Scientist: The target is a CARD domain-containing protein from Aquificota, possibly one domain of it: MLRDENLKALAREKFHHFKTLEKKHQELDDIIDKMEKKRVLTPQEEVELEKLKKERLRLRDEMLLLMKKAKEESEK

The starting nanobody, numbered sequentially like the target, is: EVQLVESGGGLVQPGRSLTLSCAASGFTFSFYVMGWYRQAPGKQRELVAAIGIVTTNYADSVKGRFTISRDNAKNSIYLQMNSLRPEDTALYYCAARDYGSDSLYWGQGTQVTVSS

Backbone model:
């Protein structure tokens, strides 16, 4: 569902904050990639990485909810 | 260019409060870990508080007295310092780093002096 570009476009049209969620999700994705490319993480960095991954998941779930709502509205 | 500009320092009596501000420019603010460091005369610069996207962290000596906050719309961080003590006397620096780097950008600092 999150890979459906047509459904994302519909969600962007229906819900103005969807673009904000996409931007934040991409920002977290980039940051997580940067941290995972480091050879060694401190224990504090490991905790922060796990929290960032949880926030990325929360954003993904919110985006999927809006995409589901947009699809349901378009199918009536 | 990265710029960090601190303000709000001054001379205050023990037990009083002070708020520091740091305005940032020249980078994508929401991608950076921001923080406050301090350096007293004759001592090493030390972390006071840091704030990331999802985390905050405090030095043990300031927990419960100081609060860091972040306003991404204003590209600013703040340090609310309550119950100030003479040992909090120091030059306070705003700092920034990218998540992929260990290198810090620094402001010029703002002096906090806690004295009778």

Colleague: Every structure here, and every gain, loss or tie, is computed rather than measured.

Scientist: What happens with Tyr99 to Val and Asp102 to Phe, in the binder's CDR3 loop?

Colleague: The modelled interaction gets weaker. Tyr99 lies against the target's Ile31, Met35 and Glu48 and hydrogen-bonds to that glutamate, while Asp102 forms a salt bridge with target Lys38. Neither replacement can make those polar bonds, though the variant has no reliable pose to show what it does instead.

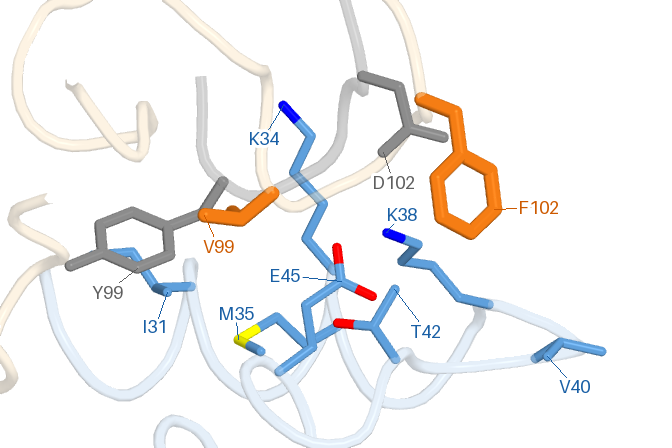
Tyr99 to Val and Asp102 to Phe near target Ile31, Met35 and Lys38, with old side chains gray, new ones orange and target residues blue. These views use one predicted model apiece and draw its polar contacts as dashes; some don't hold up in repeat predictions, and the text doesn't count them.

Scientist: Back at the start, what about Phe31 to Leu in CDR1, Thr55 to Ser in CDR2 and Tyr99 to Phe?

Colleague: That is a poorer predicted binder, and its placement is uncertain. Originally, Phe31 touches target Glu27, and both Thr55 and Tyr99 hydrogen-bond to target Glu48. Smaller side chains and the missing tyrosine hydroxyl could each contribute.

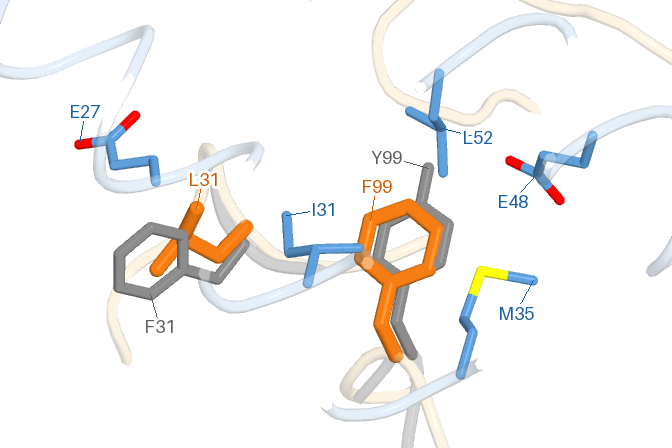
Tyr99 to Phe and Phe31 to Leu, laid onto the earlier pose near target Glu27, Ile31 and Glu48.

Scientist: And Ser30 to Arg in CDR1, with Tyr99 to Gly?

Colleague: The pair is predicted to diminish binding. Ser30 only grazes target Glu27, whereas glycine removes the entire ring that meets target Ile31, Met35 and Glu48. I suspect that loss, but there is no dependable structure to check.

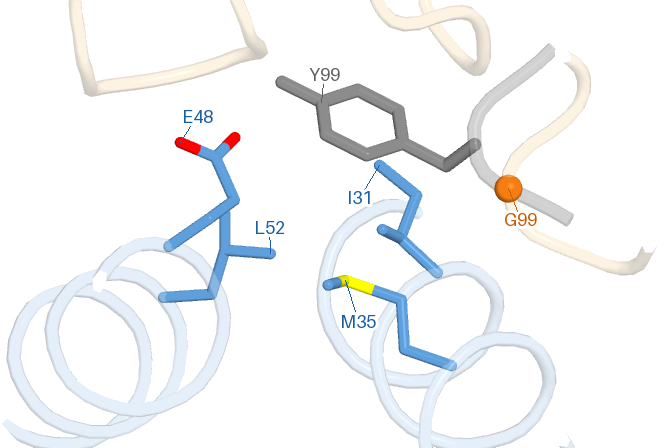
Tyr99 to Gly beside target Ile31, Met35 and Glu48.

Scientist: What does Asp102 to Gly do alone?

Colleague: It is computed to be unfavorable, and the pose becomes unclear. Asp102 pairs with target Lys38 but also sits near the like-charged target Glu45. The attraction may outweigh the repulsion, or glycine may loosen the loop.

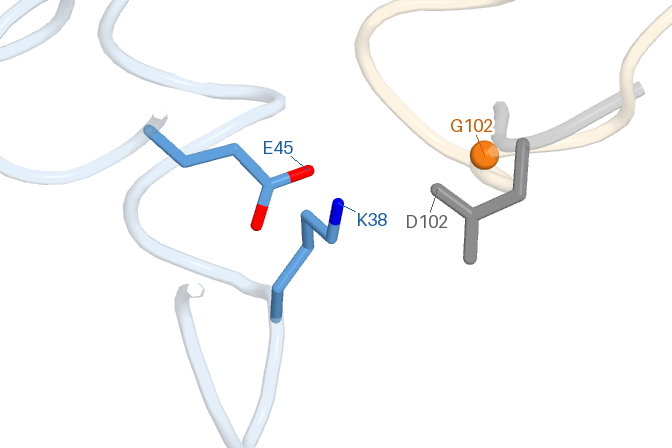
Asp102 to Gly near target Lys38 and Glu45.

Scientist: How about Phe31 to Ser with Tyr99 to Phe?

Colleague: The calculation disfavors it. The binder gives up the ring against target Glu27 and the hydroxyl that can bond to target Glu48. No trustworthy pose emerges, and either loss could matter.

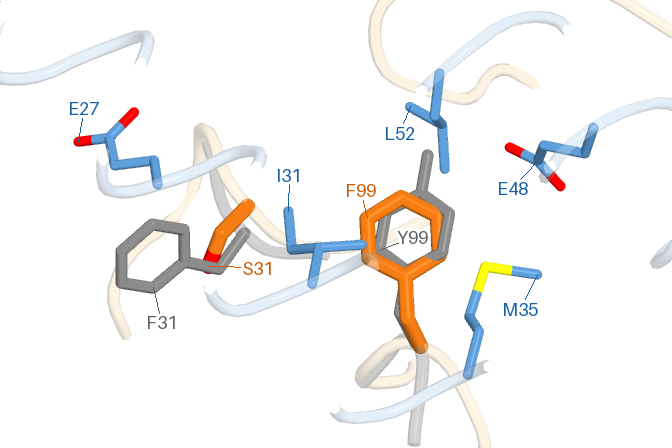
Tyr99 to Phe and Phe31 to Ser, overlaid on the earlier pose by target Glu27, Met35 and Glu48.

Scientist: Suppose CDR3 takes Asp98 to Thr, Gly100 to Ile and Asp102 to Leu.

Colleague: Predicted binding diminishes. The aspartates' salt bridges to target Lys34 and Lys38 become impossible, and bulk arrives where Gly100 skims those lysines. Losing complementary charge is a plausible cause, though the new arrangement is unresolved.

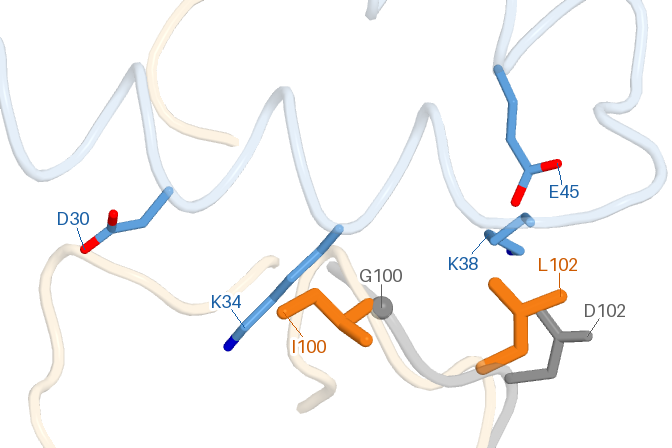
Gly100 to Ile and Asp102 to Leu, placed on the earlier pose near target Lys34 and Lys38.

Scientist: What of Val54 to Trp in CDR2, with Asp102 to Glu?

Colleague: Predicted binding is about unchanged, so the start remains the running best. Val54 contacts target Lys51, Leu52 and Glu55; in a shifted pose, tryptophan trades Glu55 for Glu48. Glu102 retains the bridge to target Lys38. Binder Thr28 gains hydrogen bonds to target Glu27 while binder Thr55 lets go of target Glu48, so gains and losses may cancel.

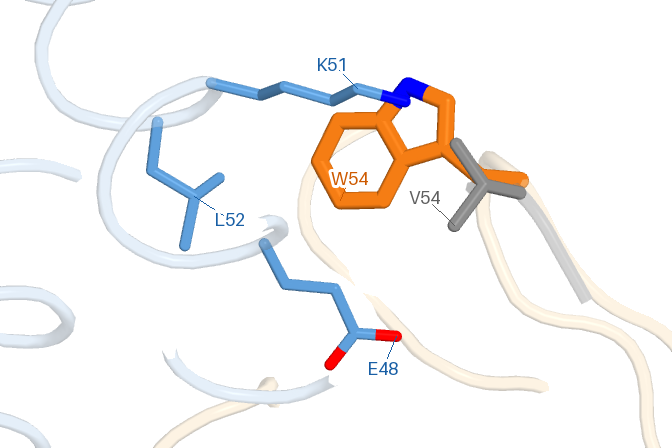
Val54 to Trp by target Glu48, Lys51 and Leu52, with the old binder laid onto the new pose.

Scientist: And Ser30 to Arg, Asn57 to Leu in CDR2, and Tyr99 to Phe?

Colleague: This variant is disfavored by the calculation and cannot be placed reliably. Ser30 and Asn57 only brush target Glu27 and Gln44, respectively. Losing Tyr99's bond to target Glu48 is again a suspect, without being isolated.

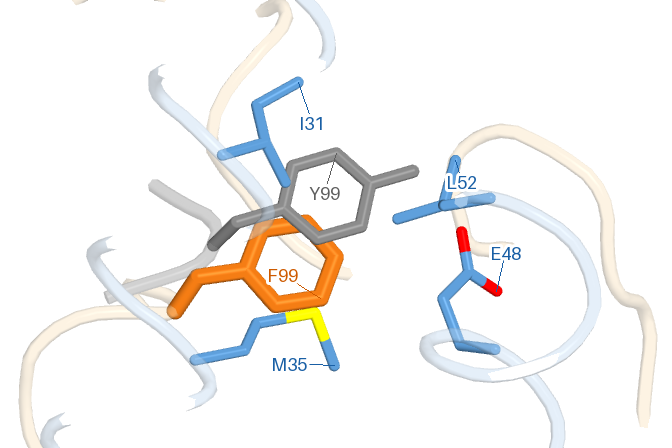
Tyr99 to Phe near target Ile31, Met35 and Glu48.

Scientist: What if Phe31 to Leu and Tyr99 to Phe come with Leu104 to Pro in CDR3?

Colleague: The modelled interaction weakens, with no settled pose. The first two edits alter residues touching target Glu27 and Glu48. Leu104 has no lasting target contact, but proline could distort its loop.

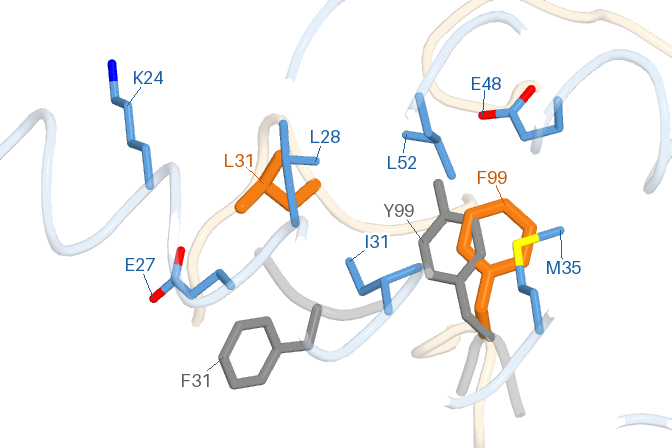
Tyr99 to Phe and Phe31 to Leu near target Glu27, Ile31 and Glu48.

Scientist: How do Phe31 to Tyr, Thr55 to Tyr and Gly100 to Gln fare?

Colleague: They make a poorer predicted binder. All add bulk: at 31 by target Glu27, at 55 where threonine bonds to target Glu48, and at 100 near target Lys34 and Lys38. Crowding is possible, but the geometry is too uncertain to say.

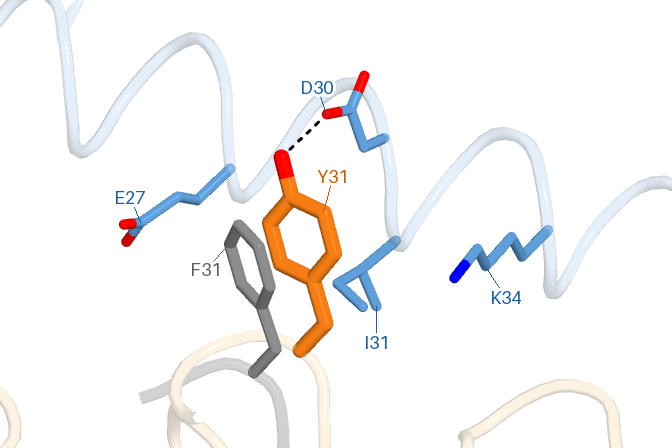
Phe31 to Tyr among target Glu27, Asp30, Ile31 and Lys34.

Scientist: And Phe31 to Tyr with Tyr99 to Glu?

Colleague: That pair is predicted to boost binding and becomes the running best. The pose shifts, and the binder's ring at 31 moves from target Glu27 to target Ile31. Glu99 leaves the tyrosine's patch for a salt bridge with target Lys34 and a backbone hydrogen bond with target Lys38, while Asp98 and Asp102 lose their bridges. Binder Tyr32 now covers target Met35, so the interface seems to compensate by rearranging.

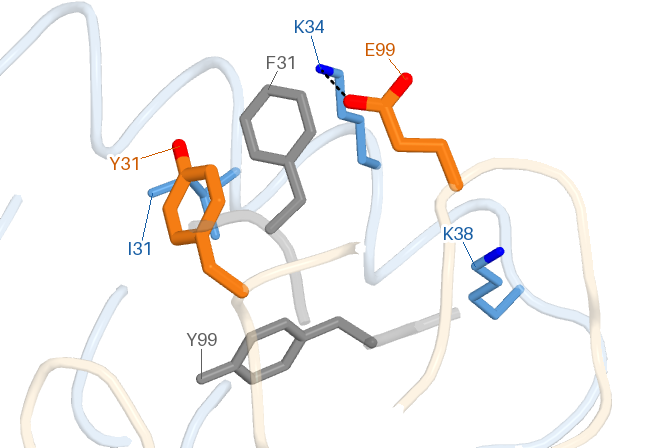
Tyr99 to Glu and Phe31 to Tyr near target Ile31, Lys34 and Lys38, with the old binder laid onto the new pose.

Scientist: Carrying those forward, what does Val54 to Phe do?

Colleague: The modelled interaction gets far weaker. Val54 rests against target Lys51 and Leu52, with a backbone hydrogen bond to target Glu48. The ring may not fit this particular arrangement, though no credible pose is available to confirm that.

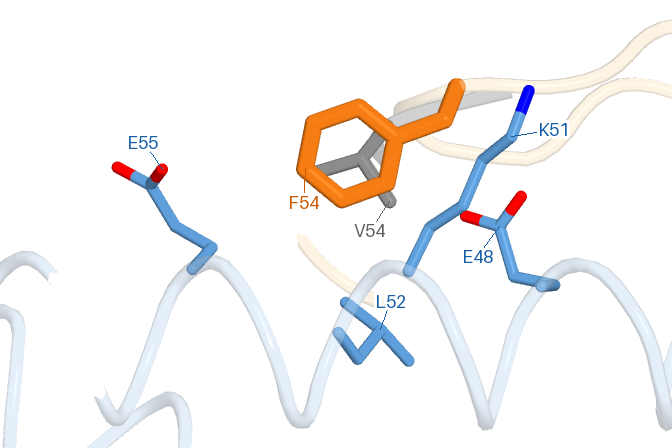
Val54 to Phe beside target Glu48, Lys51, Leu52 and Glu55.

Scientist: What about Tyr31 to Phe and Tyr32 to Val in CDR1, plus Leu104 to Phe?

Colleague: Together they are computed to be unfavorable. Val32 adds target Ile31 and Glu48 to its Met35 contact, and Phe104 settles against target Thr42. However, binder residue 31 disengages, and binder Glu99 and Asp102 lose hydrogen bonds to target Lys38 and Arg39. The added packing apparently fails to repay those losses.

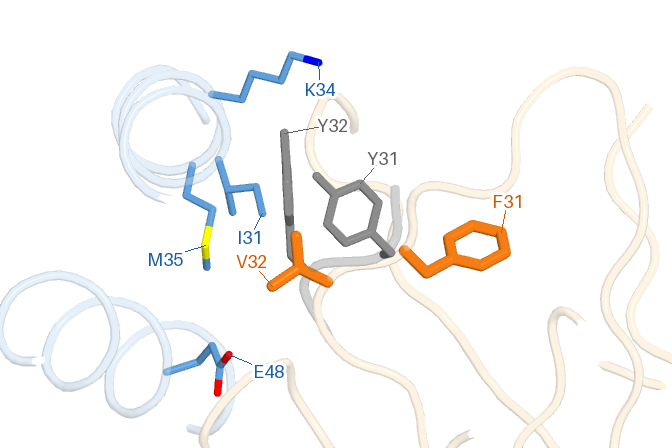
Tyr32 to Val and Tyr31 to Phe near target Ile31, Met35 and Glu48.

Scientist: Suppose Val54 to Phe comes with Glu99 to Tyr and Ser103 to Glu in CDR3.

Colleague: The calculation favors this variant, making it the running best. The pose shifts again. Tyr99 exchanges the glutamate's lysine contacts for target Ile31, Met35 and the Glu48 hydrogen bond, and binder Tyr31 moves to target Glu27. Phe54 keeps valine's contacts and also reaches target Glu55. Residue 103 has no stable contact before or after. Since Phe54 alone is strongly disfavored, I infer that its fit depends on the pose.

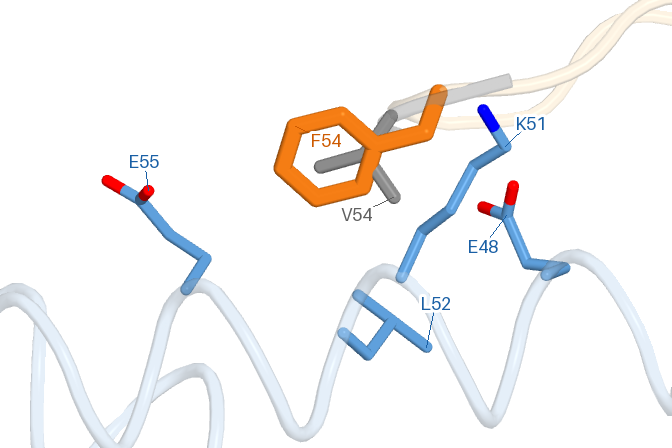
Val54 to Phe with target Glu48, Lys51, Leu52 and Glu55.

Scientist: From there, what does Gly100 to Leu do?

Colleague: It is predicted to diminish binding sharply. Leucine, like glycine, hardly meets target Lys34 and Lys38. Yet binder Arg97 and Asp102 lose salt bridges to target Glu45 and Lys38, and binder Asp98 stops leaning on Lys34. Glycine probably permits a loop shape that positions these neighbors.

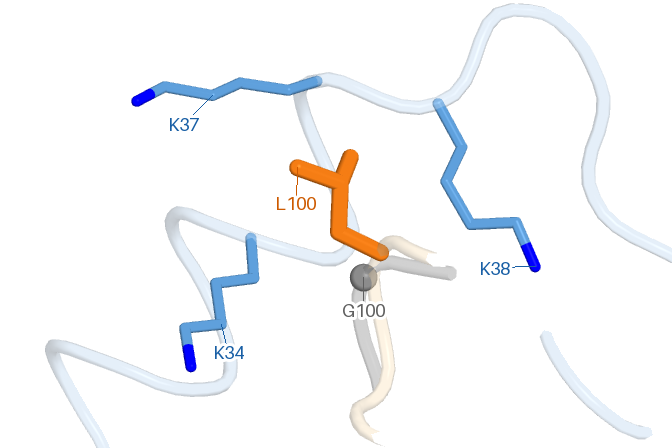
Gly100 to Leu near target Lys34, Lys37 and Lys38.

Scientist: And Ile53 to Val and Phe54 to Leu in CDR2, with Gly100 to Asp?

Colleague: The result is a poorer predicted binder. Val53 adds target Ile31, Leu54 keeps the same partners, and Asp100 presses against target Lys34. Binder Thr55 loses a backbone hydrogen bond to target Glu48, but otherwise the contacts explain little.

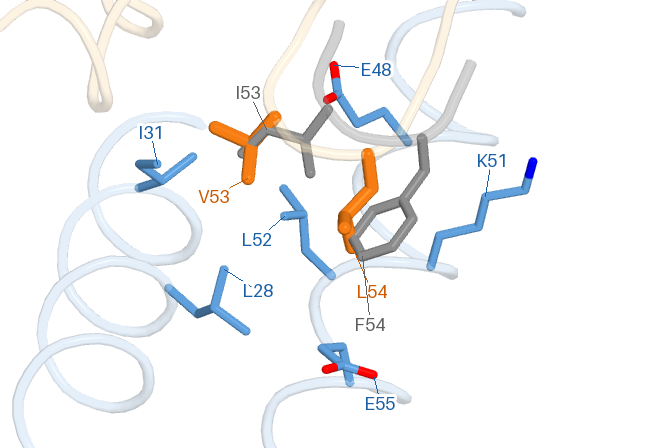
Phe54 to Leu and Ile53 to Val near target Ile31, Glu48 and Leu52.

Scientist: What about Ser30 to Asn?

Colleague: It is computed to be about neutral, so serine stays. Neither side chain steadily engages the target, which fits that result.

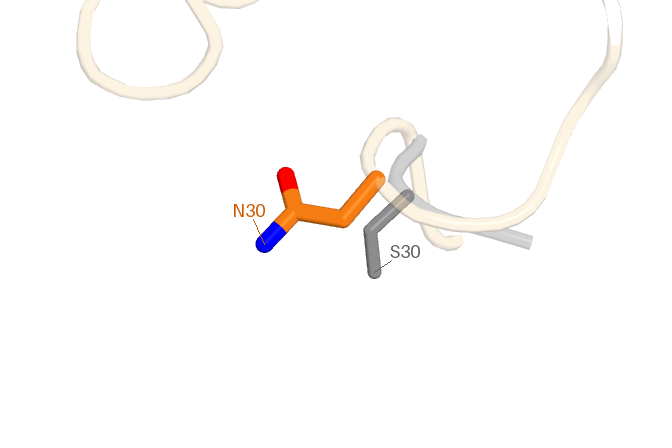
Ser30 to Asn, with no target residue close enough to draw.

Scientist: And Ile53 to Leu?

Colleague: The modelled interaction gets stronger, and the edit is kept. Leucine preserves the backbone hydrogen bond to target Glu48 but loses contact with target Leu52. Meanwhile, binder Tyr31 gains packing and a hydrogen bond with target Asp30. The benefit may be indirect, with the different branching letting CDR1 settle.

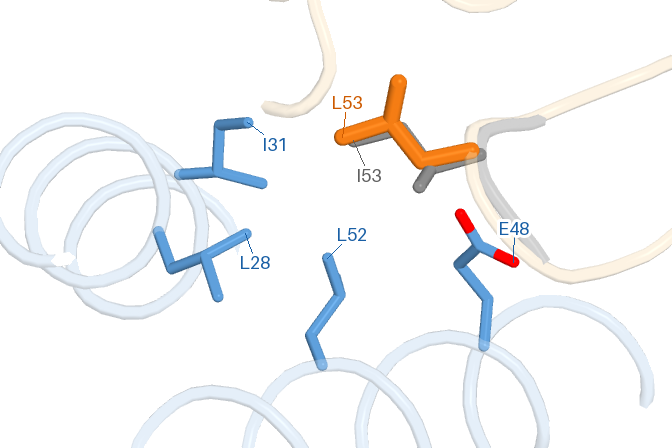
Ile53 to Leu among target Leu28, Ile31, Glu48 and Leu52.

Scientist: Which design is best overall?

Colleague: The one carrying Phe31 to Tyr, Ile53 to Leu, Val54 to Phe and Ser103 to Glu. It is a far better predicted binder than the start, with a confidently modelled interface: EVQLVESGGGLVQPGRSLTLSCAASGFTFSYYVMGWYRQAPGKQRELVAAIGLFTTNYADSVKGRFTISRDNAKNSIYLQMNSLRPEDTALYYCAARDYGSDELYWGQGTQVTVSS

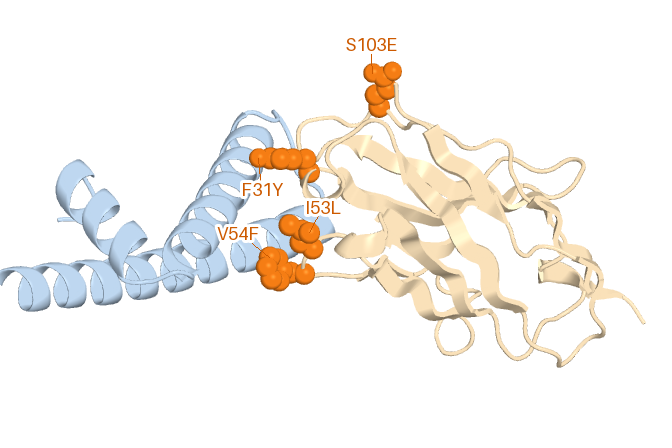
The final complex, with the target pale blue, the binder pale orange and side chains differing from the start as orange spheres.

Scientist: So what does this target want from a binder?

Colleague: The predictions favor aromatic rings against its helices, supported by polar bonds. Binder Tyr99 covers target Ile31 and Met35 and bonds to Glu48, binder Tyr31 bonds to target Asp30, and binder Phe54 lies along target Lys51, Leu52 and Glu55. In CDR2, leucine is preferred at 53, and the small, polar Thr55 joins the backbone of 53 to 55 in holding target Glu48. In CDR3, acids at 98 and 102 meet target Lys34 and Lys38, while Arg97 meets target Glu45.

In this pose, the predictions argue against replacing Gly100 with something bulky or removing the acid at 102. Variants with Phe, Val or Gly at 99 are also disfavored, though always alongside other edits. Glu99 and Phe54 each appear in a favored design, but their combination is one to avoid.